Mutations in a nanobody designed against a Corynebacterium DUF218 domain-containing protein

The target was a DUF218 domain-containing protein from Corynebacterium, possibly a single domain of it, with the sequence: MEHELGPIVILGAAQYDGRPSKVLQARLNAALALGTDRHFVTTGSNLPGDRFTEAGVAARYLEVRGATHITALREGHTTGEELDAVKRAFPDIKDITLVTDPYHAPRAWLIARRHGFRATTVTAKDCPIHFPQASWFRCVIHEVGGILALVIPGLTPALHRLERIMRPNWSARHDQLERE

The starting nanobody, numbered sequentially like the target and not by an antibody scheme, was: QVQLVESGGGLVQAGGSLRLSCAVSGRTDDINGVGWFRQAPGKEREFVAGISAFTGRTYVADSAKGRFTISRDNAKNSVYLQMDSLKPEDTALYYCAASTTWNPKRGIKPSEVNYWGQGTQVTVSS

Structure prediction before any mutation:
């Protein structure tokens, strides 16, 4: 017997004054393509001082486009925190479909498995960050570092220190694009 | 925390009208839908009407369709249920409810409600 399909979880990305970034739109469009009758779970909080959350902006985008079952979890600034919010909101759900960017999907999957989810990933085909952009390489390096930090916990302080040393242009751009 | 305070209940004759209000206060940025449930004696709570916090789109249960209208006033942070053409079977305790979940095709299930008001009694006499 196949298991019942779980909710479609859309990880947060940047929004601008209530409008989803191109990154967030690409995720939301990929989610809608899976079926508007599915259960959509949006995640992500707001930046300090911003009146709109990533989860709320995503939920509005989905409702306008015909989604029939939406839960917005306006918590989390990281993938792990967002998945914590999903676990708290739905403690009995094991199976989820994660919708995220192609380069982030491996790390998101690993984090979900560590949270006890049986995750299937769907990637946003229209993500504006793609090979061979410089931003794409920076995102991939960040993802590799994040995976290494997860699987080798003793490296976490060293990897964060290395990230800070490399940070001036890369981290600011990456944070913006990750949130977009 | 979200707080919900209902008012406007009372006794009315069949065919009459009442307007319930729900004052919404506290941290509301997690709220996707606000609505009304009712519970008649010996029955389970049932959804009556709801409104999306994101689009303002409304949904009214079939038992109330055409007779009840839900609206909101953002300046007063209030949600209203206008009940017209009231029937004795509308007699119930009416609860304001707020949820982090909203479904535009069915509203809100009781299990999806995050915050309940204390309720206001509506009694419709023959």
């Amino acid at each position: 017997m196949e298991h019942e399909l779980g909710p479609i979880v859309i990880l947060g990305a940047a929004q601008y004054d209530g409008r989803p970034s191109k990154v967030l739109q690409a995720r939301l469009n990929a989610a809608l393509a899976l079926g508007t009758d599915r259960h959509f779970v949006t995640t992500g909080s707001n930046l300090p001082g911003d009146r709109f959350t990533e989860a709320g902006v995503a939920a509005r985008y989905l409702e306008v486009r015909g989604a029939t079952h939406i839960t917005a979890l306006r918590e989390g600034h990281t993938t792990g925190e967002e998945l914590d919010a999903v676990k708290r909101a739905f403690p009995d759900i094991k199976d989820i479909t994660l919708v995220t960017d192609p380069y982030h999907a491996p790390r998101a999957w690993l984090i979900a498995r560590r949270h006890g989810f049986r995750a299937t990933t769907v990637t946003a085909k229209d993500c504006p960050i793609h090979f061979p952009q410089a931003s794409w390489f920076r995102c991939v390096i960040h993802e590799v570092g994040g995976i290494l930090a997860l699987v080798i916990p003793g490296l976490t302080p060293a990897l964060h220190r290395l990230e800070r040393i490399m940070r001036p242009n890369w981290s600011a751009r990456h944070d913006q694009l990750e949130r977009e | 925390q979200v707080q919900l305070v209902e008012s406007g209940g009372g006794l009315v004759q069949a065919g009459g009208s009442l307007r319930l209000s729900c004052a919404v206060s506290g941290r509301t940025d997690d709220i996707n839908g606000v609505g009304w449930f009712r519970q008649a004696p010996g029955k389970e709570r049932e959804f009556v009407a709801g409104i999306s916090a994101f689009t303002g789109r409304t949904y009214v249960a079939d038992s109330a369709k055409g007779r009840f209208t839900i609206s909101r006033d953002n300046a007063k942070n209030s949600v209203y249920l206008q009940m017209d053409s009231l029937k004795p079977e509308d007699t119930a305790l009416y609860y304001c409810a707020a949820s982090t979940t909203w479904n535009p095709k069915r509203g809100i299930k009781p299990s999806e409600v995050n915050y309940w008001g204390q309720g206001t009694q509506v009694t419709v006499s023959s």

All structures and effects on binding described here came from computation, not from measurement.

In this nanobody, I31M/T101L/P104D was predicted to reduce binding relative to the starting design. The mutations lengthened a hydrophobic side chain in CDR1 and, in CDR3, exchanged a small polar residue for leucine and a proline for an acid. Neither the starting design nor the variant could be placed reliably on the target, so no contacts were available to explain the difference. The starting design was kept.

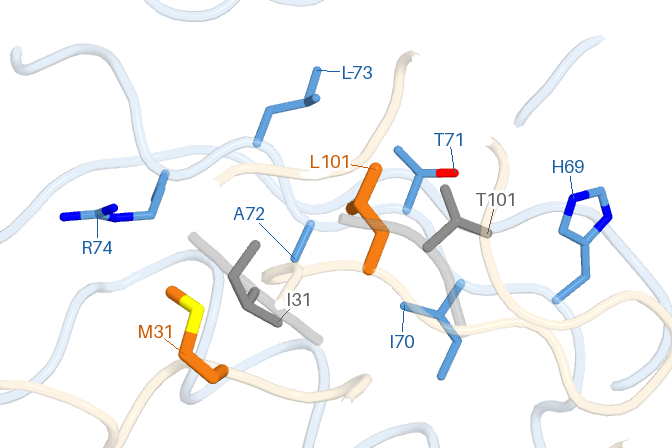
The binder mutations T101L and I31M near target residues His69 to Arg74, with old side chains in gray, new ones in orange and target residues in blue. Throughout, dashed lines are the polar contacts of just the one model drawn; the text follows the consensus of the predictions, so the two can differ.

When A53G was tested, it came out ahead of the starting design in predicted binding. With this single methyl group removed from CDR2, the nanobody took up a defined position on the target, although Gly53 itself made no consistent contact. The benefit was therefore probably indirect: glycine allows backbone conformations that alanine disfavors, and may have let its neighbors settle against the target. A53G was carried forward as the best design so far.

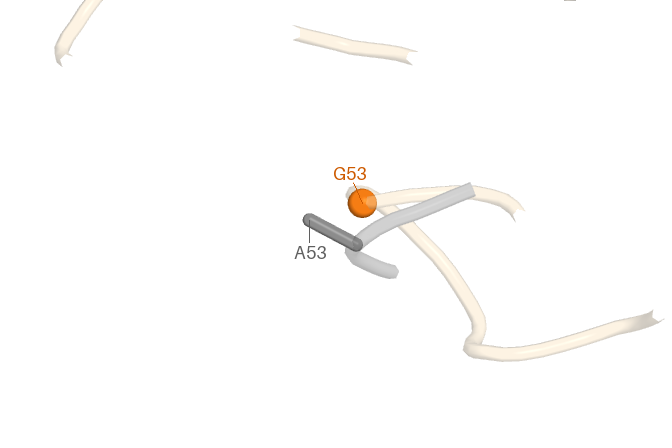
The binder mutation A53G, with no target residue near enough to be drawn.

With S52R, predicted binding deteriorated sharply relative to the best design so far. Ser52, in CDR2, had formed a hydrogen bond to Glu63 on a helix of the target, whereas the arginine variant had no reliable binding position. Arginine might seem a natural partner for glutamate, but a site within reach of a short serine hydroxyl may have had no room for so long a side chain. The mutation was discarded.

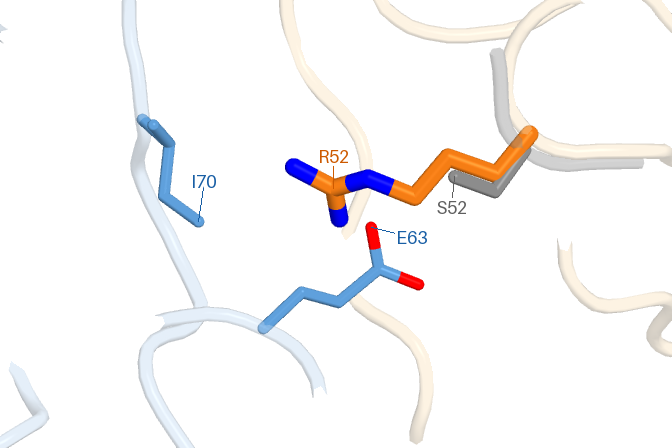
The binder mutation S52R near target Glu63 and Ile70, with the variant laid onto the earlier design's pose.

The N32F/T55I/N103D variant was judged a much worse binder in the calculations. It altered one polar residue in each CDR. Asn32 had lain at the fringe of target Thr71, Ala72 and Arg74, and Asn103 had rested against target Thr68. Thr55 had packed against target Arg60 and Glu63 and supplied another hydrogen bond to that glutamate, which an isoleucine side chain cannot do. The variant could not be positioned with confidence, and the loss could not be assigned to any one mutation. None was retained.

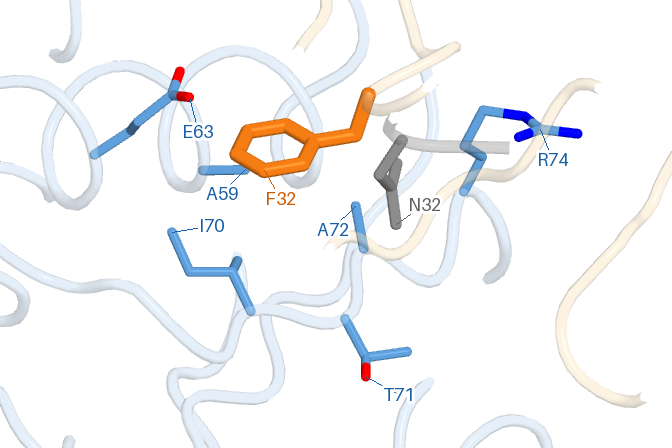
The binder mutation N32F near target Ala59, Glu63, Ile70, Thr71, Ala72 and Arg74.

Binding after F54D was predicted to be much weaker. Phe54, in CDR2, had packed between the target's helix, at Ala59 and Glu63, and its strand, at Ile70 and Ala72, while making a backbone hydrogen bond with target Arg60. With aspartate there, no dependable complex emerged. The likely reason was that a small, charged group could not cover this largely nonpolar patch, and would also have been repelled by Glu63. Phe54 was kept.

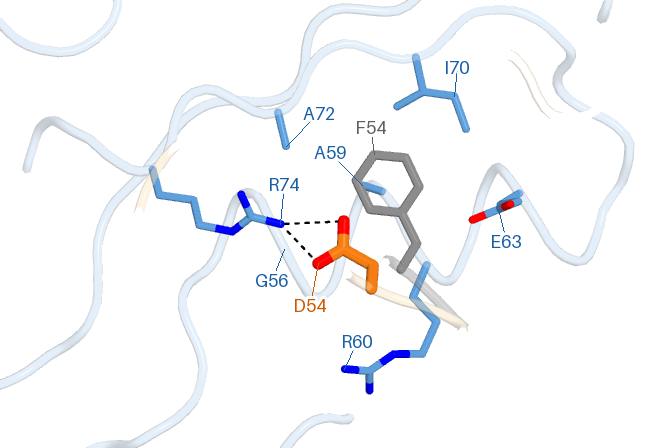
The binder mutation F54D near target Ala59, Arg60, Glu63, Ile70 and Ala72.

Judged against the best design so far, N32Q conferred greatly diminished binding in the model. The mutation preserved the amide of this CDR1 residue and extended it by one methylene group. Asn32 had only grazed target Thr71, Ala72 and Arg74, yet the glutamine variant lost its defined placement. Such light contacts did not explain so large an effect, and the mutation was dropped.

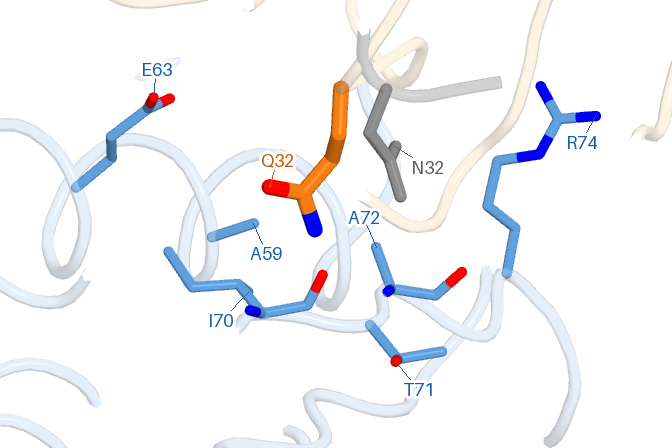
The binder mutation N32Q near target Thr71, Ala72 and Arg74.

F54Y was predicted to reduce binding, though less severely than aspartate had. Tyrosine preserved the ring that had lain against target Ala59, Glu63, Ile70 and Ala72, but the model no longer settled on a position for the nanobody. The added hydroxyl may have crowded the site, or been buried without a hydrogen-bonding partner. The design carrying A53G alone remained the best so far.

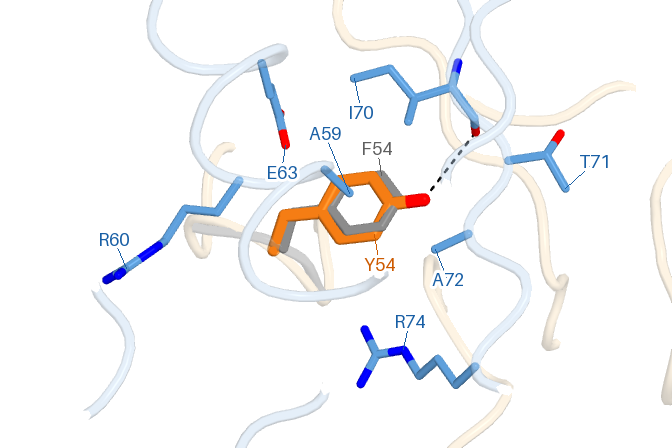
The binder mutation F54Y near target Ala59, Arg60, Glu63, Ile70 and Ala72.

F54L came out behind the best design so far in predicted binding. Leucine kept the position nonpolar, but the packing that Phe54 had made across the target's helix and strand gave way to an uncertain placement. Together with the tyrosine and aspartate results, this suggested that the patch needed both the nonpolar character and the broad, flat shape of a phenyl ring. Phenylalanine was again retained.

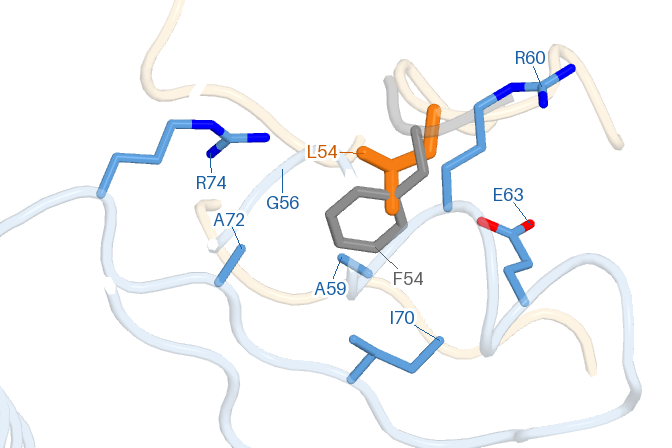
The binder mutation F54L near target Ala59, Arg60, Glu63, Ile70 and Ala72.

With N103D, predicted binding deteriorated. Asn103, in CDR3, had packed against Thr68 in a loop of the target, and the aspartate variant had no well-defined bound arrangement. Because the two side chains are nearly the same shape, the added negative charge or the loss of the amide donor was the probable cause. The decline was smaller than for N32F/T55I/N103D, implying that one or both of the other mutations had contributed there. N103D was not adopted.

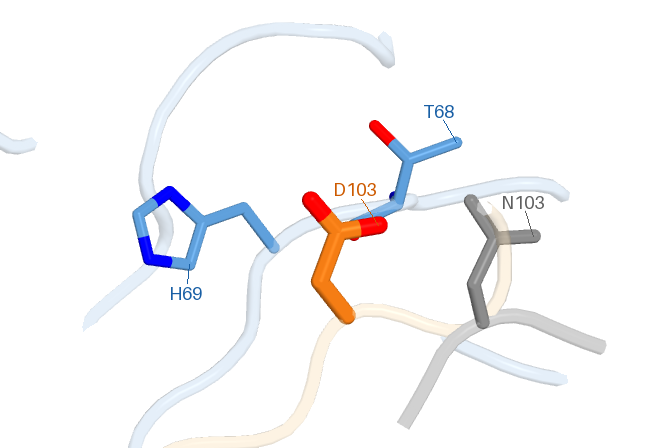
The binder mutation N103D near target Thr68 and His69.

The F54E/T101K/W102H variant was computed to bind far worse than the best design so far. It replaced the well-packed Phe54 with an acid and changed two CDR3 residues that had made only marginal contact, Thr101 with target His69 and Trp102 with target Glu63 and Thr68. No trustworthy position was found for the variant. The result resembled that of F54D, making the glutamate a plausible cause, but the CDR3 mutations were not examined separately. All three were set aside.

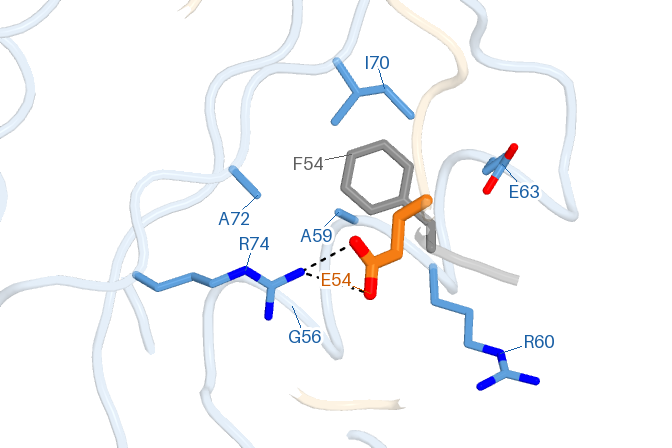
The binder mutation F54E near target Ala59, Arg60, Glu63, Ile70 and Ala72.

Binding after T55N was expected to be much weaker. Thr55 had both packed against target Arg60 and Glu63 and hydrogen-bonded to the glutamate, and with asparagine the complex became ill-defined. Asparagine can also donate hydrogen bonds, so polarity alone appeared insufficient. The compact, branched threonine probably held its hydroxyl at the proper distance while providing a surface for packing, a combination that the isoleucine tried earlier also lacked. Thr55 stayed.

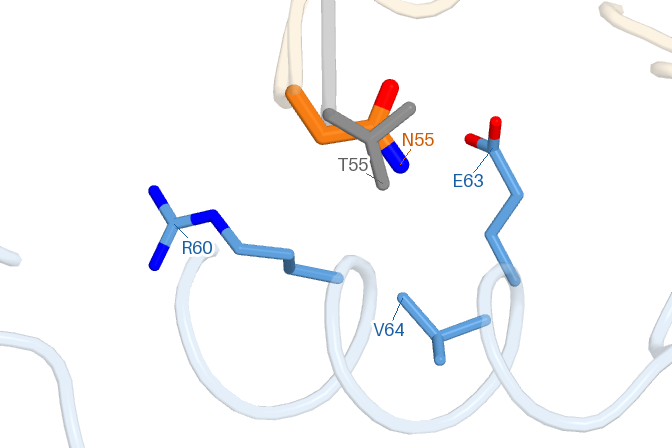
The binder mutation T55N near target Arg60, Glu63 and Val64, with the variant laid onto the earlier design's pose.

Judged against the best design so far, P104A conferred greatly improved predicted binding. Pro104, in CDR3, had packed against target Glu63, whereas Ala104 lay against target Thr68 and formed a backbone-to-backbone hydrogen bond with it. The rest of the loop adjusted as well. Thr100 gained a backbone-to-backbone hydrogen bond with target Ala72, Asn103 moved from target Thr68 to His69, and Lys105 formed a salt bridge with target Asp37.

Proline restricts the main chain and has no amide hydrogen to donate, so its replacement probably freed CDR3 to pair along the target's strand. Aspartate at this position had been part of an unfavorable design, but alongside two other mutations and without Gly53, so that result said little about removing the proline. The A53G/P104A nanobody became the best design so far.

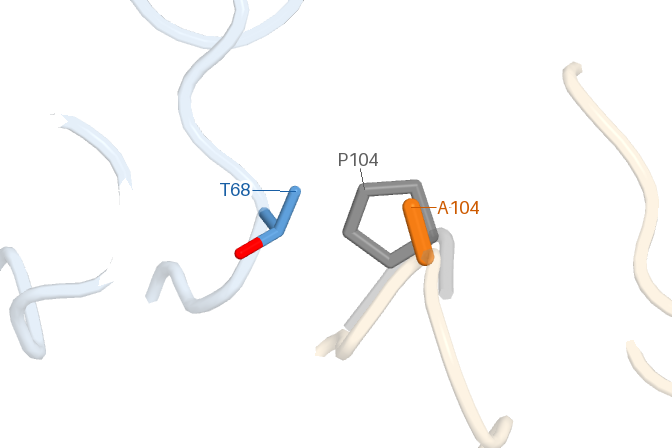
The binder mutation P104A near target Thr68, with the old binder laid onto the new pose.

In this background, K105R was predicted to leave binding essentially unaltered. Lys105 had formed the salt bridge with target Asp37 and packed against target Thr68. Arg105 packed against both and hydrogen-bonded to Thr68, but did not retain the salt bridge. Elsewhere, Asp30 gained a backbone hydrogen bond with target Arg74, and Asn103 a hydrogen bond with target His69. The gains and the loss appeared to balance, and with no clear advantage to arginine, lysine was kept.

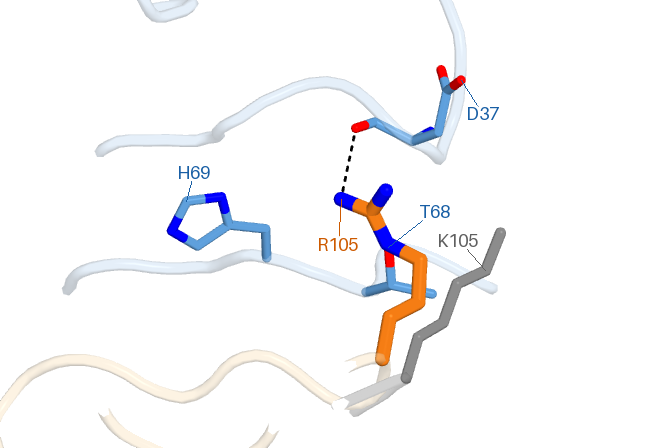
The binder mutation K105R near target Asp37, Thr68 and His69.

S52D came out far behind the best design so far in the predictions. The nanobody still had a defined position, but the hydrogen bond from Ser52 to target Glu63 was replaced by a close approach of two negative charges. The hydrogen bond from Thr55 to Glu63 and the salt bridge from Lys105 to target Asp37 were also lost, suggesting that the repulsion disturbed the wider interface. Since arginine had also fared poorly, the position seemed to require a small, neutral hydrogen-bond donor. Ser52 was retained.

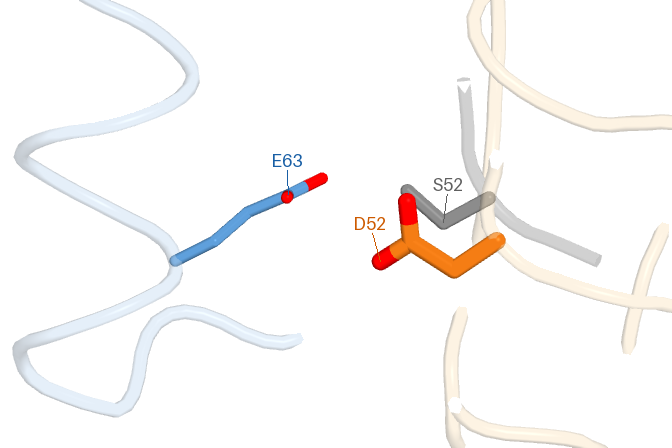
The binder mutation S52D near target Glu63.

With D29F/N32M/V34M, predicted binding improved relative to the best design so far. All three mutations lay in CDR1. Asp29 had made a backbone hydrogen bond with target Arg74, which Phe29 merely brushed. Asn32, in the A53G/P104A background, had packed against target Ala72 and hydrogen-bonded to its backbone and to Arg74, while Met32 made no lasting contact. Neither valine nor methionine at position 34 engaged the target consistently.

The contacts thus did not account for the gain. The larger nonpolar side chains may have stabilized the nanobody's own loops, but no single mutation could be credited. The acceptance of Met32 also showed that the earlier loss with glutamine did not reflect a general ban on longer side chains. All three mutations were carried forward.

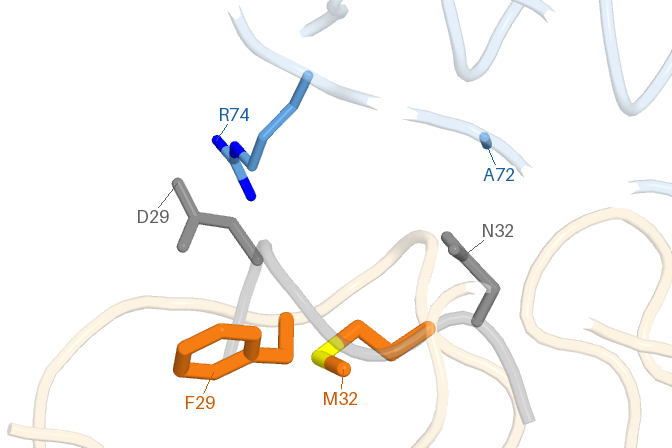
The binder mutations N32M and D29F near target Ala72 and Arg74.

The best design overall carried D29F/N32M/V34M/A53G/P104A. It had a confidently modelled interface and was predicted to bind far better than the starting nanobody. Its sequence was: QVQLVESGGGLVQAGGSLRLSCAVSGRTFDIMGMGWFRQAPGKEREFVAGISGFTGRTYVADSAKGRFTISRDNAKNSVYLQMDSLKPEDTALYYCAASTTWNAKRGIKPSEVNYWGQGTQVTVSS

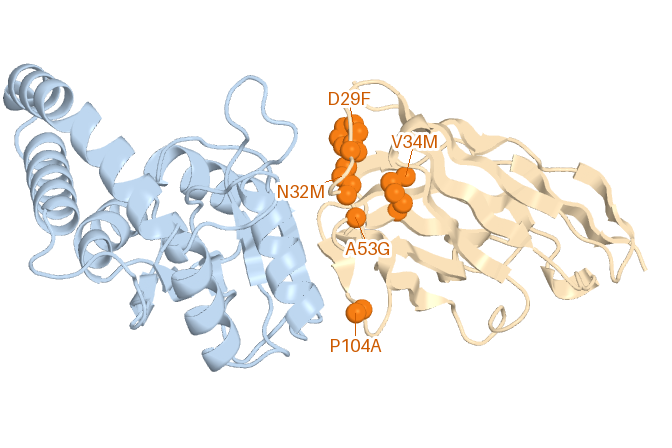
The whole final complex, with the target in pale blue, the binder in pale orange and side chains that differ from the start as orange spheres.

Taken together, the predictions favored a binder that engaged both the target's helix and its strand. In CDR2, they favored phenylalanine at position 54, packed against target Ala59, Arg60, Ile70 and Ala72, with glycine before it. Small hydroxyl side chains, Ser52 and Thr55, served target Glu63, which also received a hydrogen bond from Trp102. Ile31 of CDR1 added packing against target Gly56.

In CDR3, they favored a main chain free to pair with the target, with Thr100, Trp102 and Ala104 bonding backbone to backbone with target Ala72, Ile70 and Thr68, respectively. This pairing was supported by a hydrogen bond from Thr101 to target Thr71, a neutral Asn103 against target His69, and lysine or arginine at position 105 beside target Asp37. The predictions disfavored proline at binder position 104, acids at positions 52, 54 and 103, arginine at 52, glutamine at 32, and even the seemingly conservative replacements tried for Phe54 and Thr55.